Engineer: An arginine stands out on this target, the ancillary SecYEG translocon subunit from Aquisalimonas: it is a positive charge on the same helix as greasy side chains. The binder is a small helical protein. Here are both sequences.

Target: MSDEEQVEKLREWWQEHGRAVIAGIIIAVGGVIGWQQWGAYQDRQAEAASATYMQFVEARDTGADADTVVRRGQRVLDDFGSSTYAAMAGMQLATYQAQQDAADDAVDTLQWVIDNAADKPFRDLARLRLAQIHYGHDRLDDALAVLEDAEDGPYEGRYEELRGDIHAARGDREEARTAYRNALDADAVSGMRRTLIELKLNEMGGEASA

Starting binder: SVQRQLFEYYLREVAEKSAGDDPASKAFREDLAEAKRRARDLEPAIGTLVLAKDALDEDDLELARAIIRDYLEAIR

Engineer: That arginine is the target's R129. What faces it?

Analyst: The binder's E58, in a salt bridge, while the binder's L51 sits against the target's F122 and L125 close by. Everything we discuss, shapes and binding effects alike, is a computed prediction; nothing has been measured.

Engineer: Take E43Y with E58V, both on the binder's third helix. In the template, E43 lies against the target's Y85 and E58 pairs with R129. Is the variant predicted to bind more tightly or more loosely?

Analyst: Far more loosely, by prediction, so the template stays. Y43 hydrogen-bonds to the backbone of the target's T84 and rests on T84 and Y85, but V58 only grazes R129. Losing a charge partner for the arginine may matter, though the pair can't be separated.

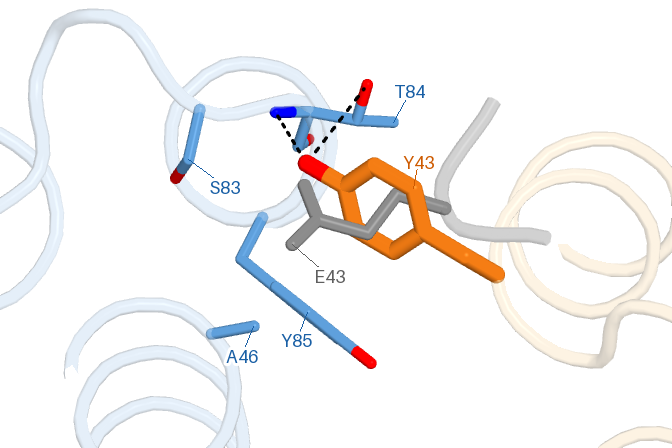
E43Y, with the old side chain in gray, the new one in orange, and target residues A46, S83, T84 and Y85 in blue. Each close-up shows one of several predicted models, with close polar atoms joined by dashes; a bond that most other predictions lack is treated as absent in the text.

Engineer: Say we engineer P44L into helix 3. P44 makes only slight contact with the target's T84 and D119. Gain, loss, or no real change in predicted binding?

Analyst: A predicted loss, so P44 stays. L44 reaches the target's D119 and F122, while the binder's V50 lets go of M88. A greasy side chain gains little from an acidic neighbor like D119, which may be part of it, but the contacts don't settle the matter.

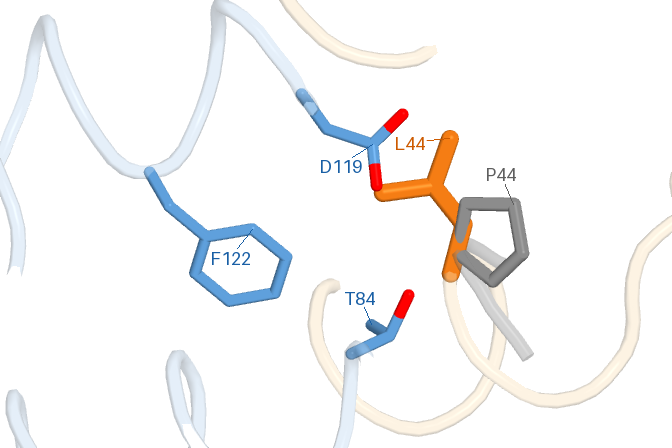
P44L, shown with target residues T84, D119 and F122.

Engineer: Does E62D do anything to predicted binding? E62, on the fourth helix, forms a salt bridge with the target's R193.

Analyst: Not really; it is predicted to be neutral, and the template keeps E62. D62 gives up R193 and instead hydrogen-bonds to the target's S190, both side chain and backbone. One polar partnership seems to replace another.

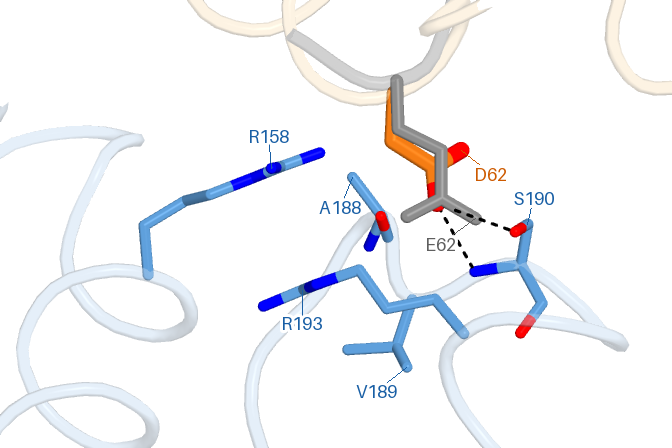
E62D, shown with target residues R158, A188, V189, S190 and R193.

Engineer: If A66E is made, also on helix 4, is the result a stronger or weaker predicted binder? A66 rests against the target's Y155.

Analyst: Stronger, by prediction, and A66E is carried into the template. E66 forms a salt bridge with the target's R158 and touches A188. Elsewhere, V2 gains M54 and D70 loses Y155. The new pairing of opposite charges is a plausible reason, not a proven one.

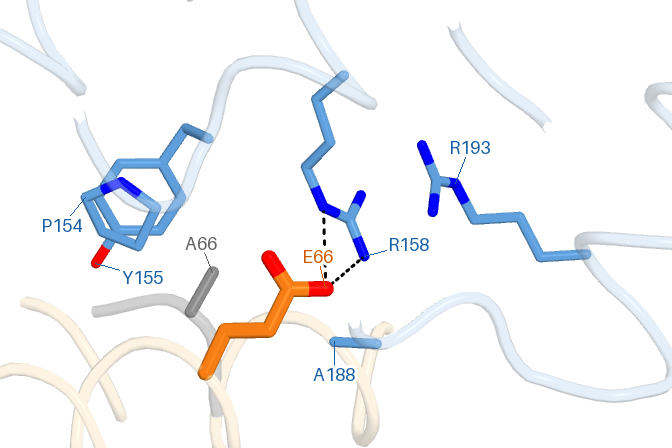
A66E, shown with target residues P154, Y155, R158, A188 and R193.

Engineer: Does V2P hurt the predicted binding? V2, near the start of helix 1, touches the target's S50 and M54.

Analyst: No, it is essentially unchanged in the predictions, and V2 stays. P2 keeps S50 and swaps M54 for A51, while the binder's Q5 picks up M54. Neighboring contacts probably make up the difference.

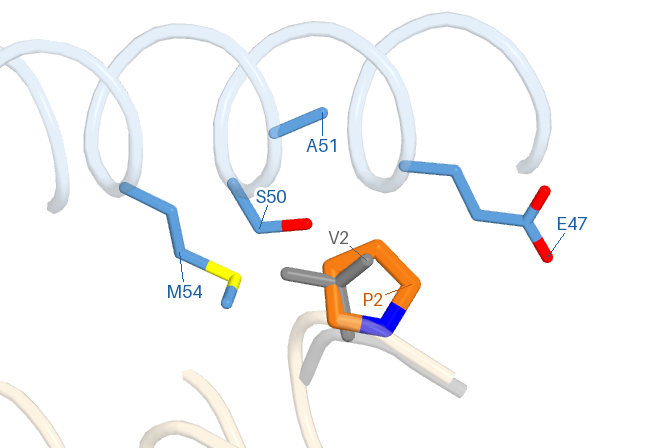
V2P, shown with target residues E47, S50, A51 and M54.

Engineer: Next is S1D, at the loose front end. S1 has only a faint contact with the target's E47. Is the variant predicted to bind more tightly or more loosely?

Analyst: Neither; it is predicted to bind about as well, and S1 stays. D1 has no lasting contact with the target. Two negative charges have no reason to attract, but there was little contact to lose.

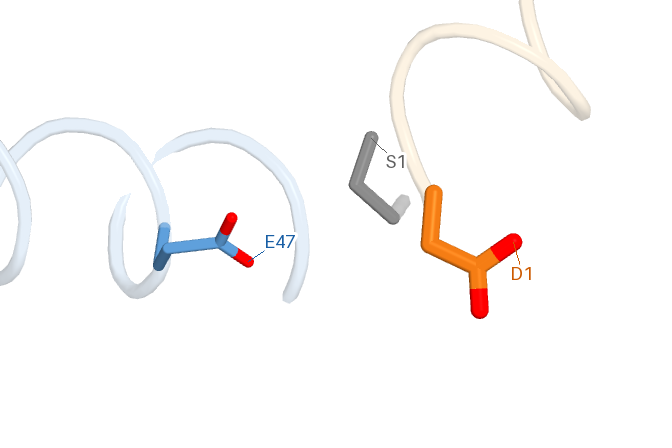
S1D, shown with target residue E47.

Engineer: Say we combine Q3H with E66G. Q3, on helix 1, hydrogen-bonds to the target's Y85 and lies against it; E66 holds R158 and A188. Gain, loss, or no real change?

Analyst: No real change is predicted, and neither substitution is kept. H3 preserves both interactions with Y85. G66 only brushes the target's P154, yet the binder's D54 gains a salt bridge with R129. That may compensate, and it suggests the E66 salt bridge is not indispensable.

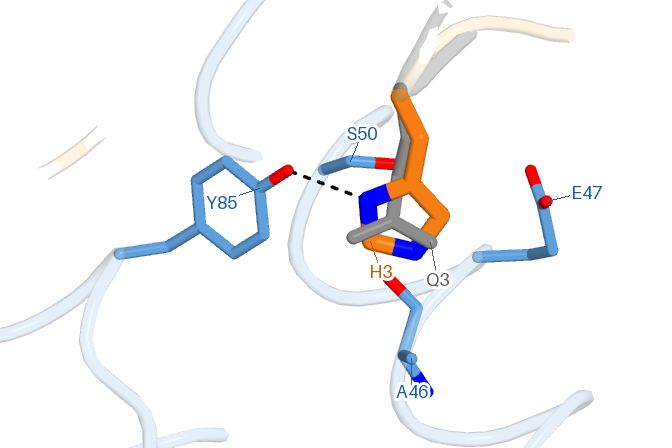
Q3H, shown with target residues A46, E47, S50 and Y85.

Engineer: Does Q3W with I67W do anything to predicted binding? Q3 engages Y85 as before, and I67, on helix 4, rests against the target's L125 and Y155.

Analyst: Yes, it weakens it greatly in the predictions, so the template is unchanged. The model cannot place this variant reliably, so there are no new contacts to interpret. Tryptophan is much bulkier than either original residue, and crowding is a reasonable suspicion, but nothing shows which position is to blame.

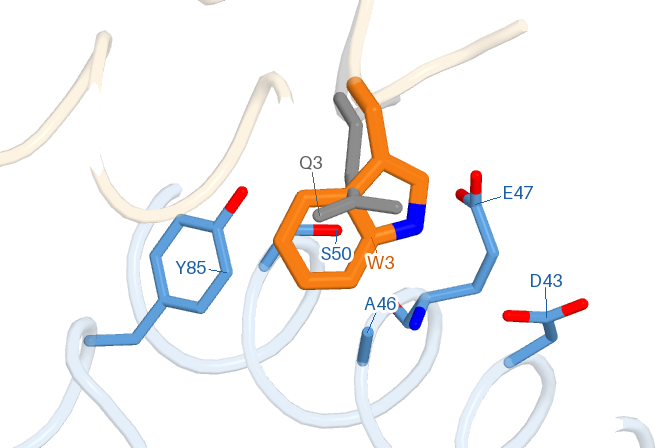
Q3W laid onto the earlier design's pose, shown with target residues D43, A46, E47, S50 and Y85.

Engineer: If D60G is made, in the loop before helix 4, is the result a stronger or weaker predicted binder? D60 forms a salt bridge with the target's R158.

Analyst: Neither; it is predicted to be comparable, and D60 stays. G60 touches nothing steadily. The binder's D54 and D59 now pair with R129, while E58 stays against that arginine without its salt bridge. With several acids nearby, losing one seems tolerable.

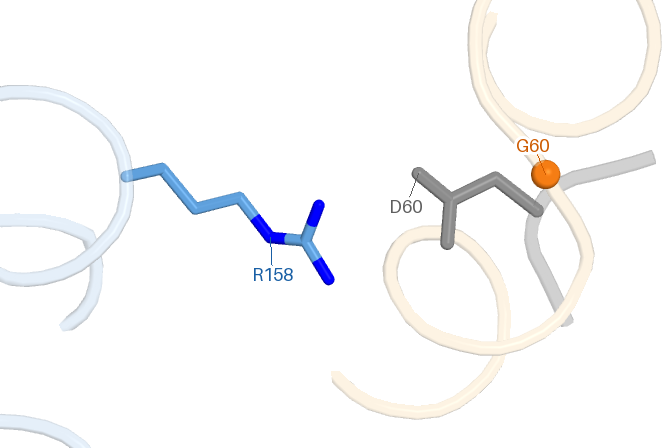
D60G, shown with target residue R158.

Engineer: Does L6M with E62N hurt the predicted binding? L6, on helix 1, nestles against the target's S50, Y53 and M54; E62 lies along R193.

Analyst: Yes, the prediction is weaker binding, and the template stands. M6 keeps all of L6's contacts and adds Y85, but N62 makes only slight contact with R158, and V2 loses M54. Asparagine lacks glutamate's charge, which could matter near arginines, but the two effects remain tangled.

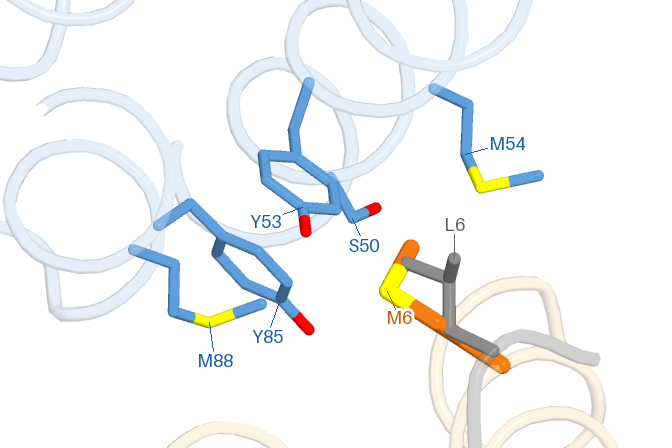
L6M, shown with target residues S50, Y53, M54, Y85 and M88.

Engineer: Now D70T, toward the end of helix 4, where D70 leans on the target's P154. Is the variant predicted to bind more tightly or more loosely?

Analyst: Neither; the predicted binding is about the same, and D70 remains. T70 leans on P154 too. A proline offers no charge to pair with, so losing the acid there may cost little.

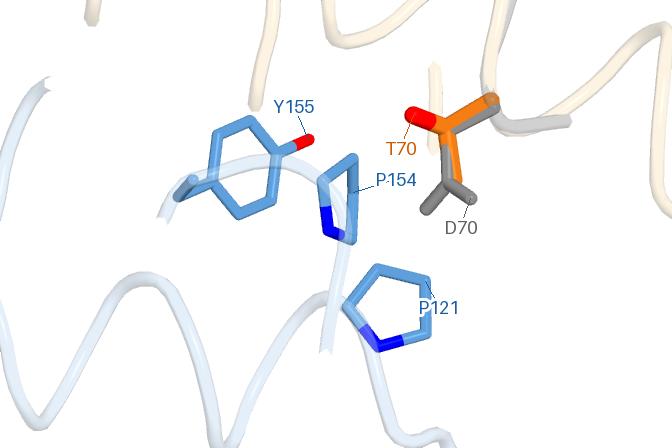
D70T, shown with target residues P121, P154 and Y155.

Engineer: Say we engineer L51Y into helix 3. L51 sits among the target's M91, P121, F122 and L125. Gain, loss, or no real change?

Analyst: A predicted loss, so L51 is retained. Y51 hydrogen-bonds to the backbone of P121 and touches P121, L125 and Y155, but gives up M91 and F122. L6 also loses M54, and E66 loses A188. A larger, more polar side chain probably suits this greasy patch less well.

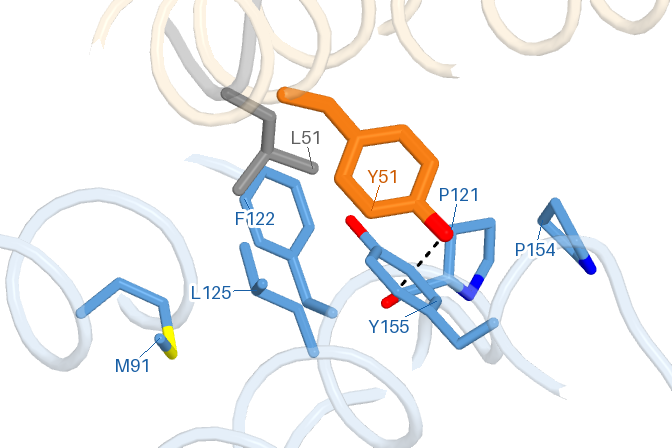
L51Y, shown with target residues M91, P121, F122, L125, P154 and Y155.

Engineer: Does S1Q do anything to predicted binding? S1 still has just that faint contact with E47.

Analyst: Not really; it is predicted to be neutral, and S1 stays. Q1 makes the same faint contact, so the longer polar side chain appears to add nothing.

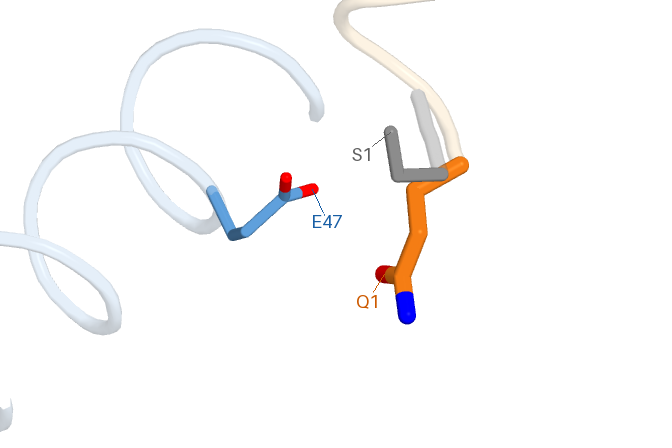
S1Q, shown with target residue E47.

Engineer: If E62A and D70E are made together on helix 4, is the result a stronger or weaker predicted binder? E62 lies along R193, and D70 leans on P154.

Analyst: Stronger, by prediction, and both substitutions join the template. A62 now meets the target's A188, and E70 stays on P154. D54 gains a salt bridge with R129, though E66 loses its own with R158. Small, nonpolar alanine plausibly suits A188, but the credit can't be divided.

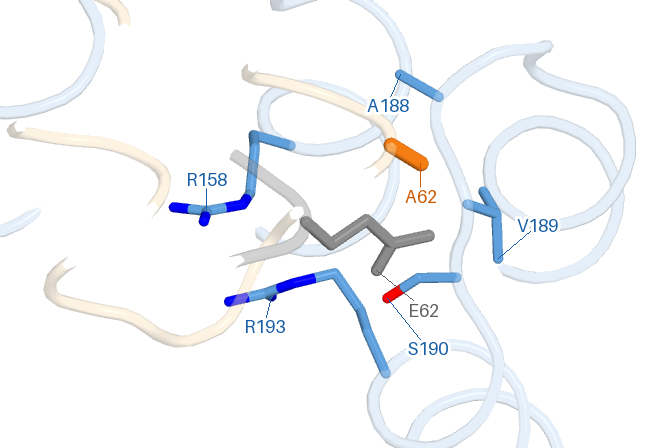
E62A, shown with target residues R158, A188, V189, S190 and R193.

Engineer: Does E43H with E70K hurt the predicted binding? E43 hydrogen-bonds to T84's side chain and backbone and rests on Y85; E70 is on P154.

Analyst: Yes, severely, according to the predictions, so the template stays. H43 keeps the T84 side-chain hydrogen bond but loses the backbone one. K70 still touches P154, while Q3 loses A46 and E47. Both substitutions remove negative charge from the binder, a possible common cause, but they aren't separated.

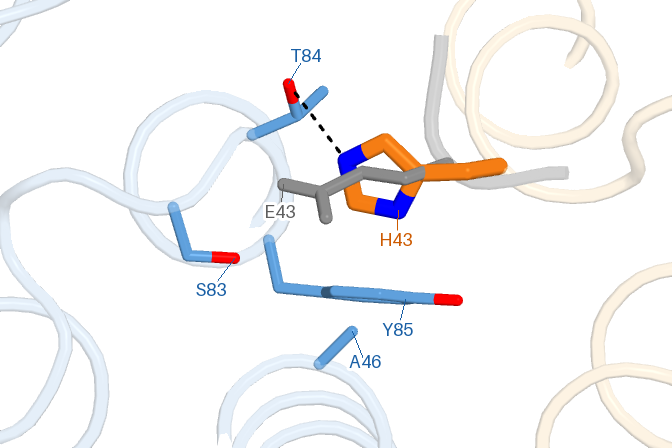
E43H, shown with target residues A46, S83, T84 and Y85.

Engineer: So which design is best overall?

Analyst: The starting binder plus A66E, E62A and D70E, predicted to bind far better than the start.

Final binder: SVQRQLFEYYLREVAEKSAGDDPASKAFREDLAEAKRRARDLEPAIGTLVLAKDALDEDDLALAREIIREYLEAIR

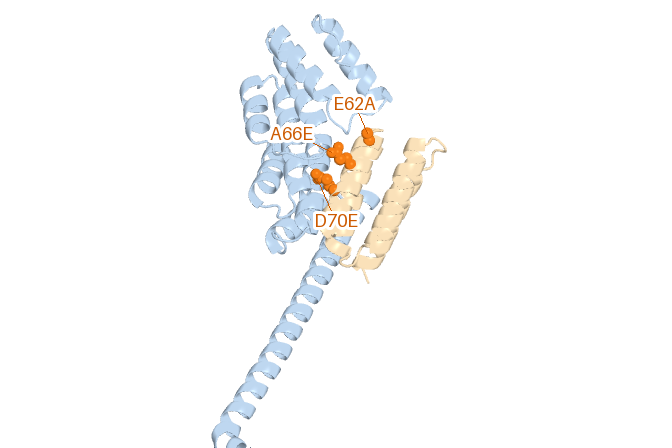
The whole final complex, with the target in pale blue, the binder in pale orange, and the side chains that differ from the start as orange spheres.

Engineer: What does this target want from a binder?

Analyst: The predictions favor three things. First, greasy side chains of the right size: L51 against P121, F122 and L125, where tyrosine alone is predicted to cost binding, and L6 against S50, Y53, M54 and Y85. Methionine at 6 fared worse only alongside E62N, so that lesson is softer.

Second, acids facing the arginines. In the final model, D54, E58 and D60 reach R129, R158 or R193. They seem to share the work, since D60G is tolerated; E58V was tested only with E43Y. E43 looks valuable beside T84 and Y85, as both replacements came with large predicted losses, though never alone.

Third, a suitable fourth helix. Glutamate at 66 beats alanine, yet glycine there, paired with Q3H, came out level. Alanine at 62 and glutamate at 70 are favored as a pair. Position 70 also accepts threonine in place of aspartate.

Engineer: And what should be avoided?

Analyst: Leucine at 44, and tryptophan at 3 and 67 together. Be wary of stripping acids from 43, 58 or 70, keeping in mind that those losses came in combinations. Positions 1 and 2 look permissive, so they offer little leverage.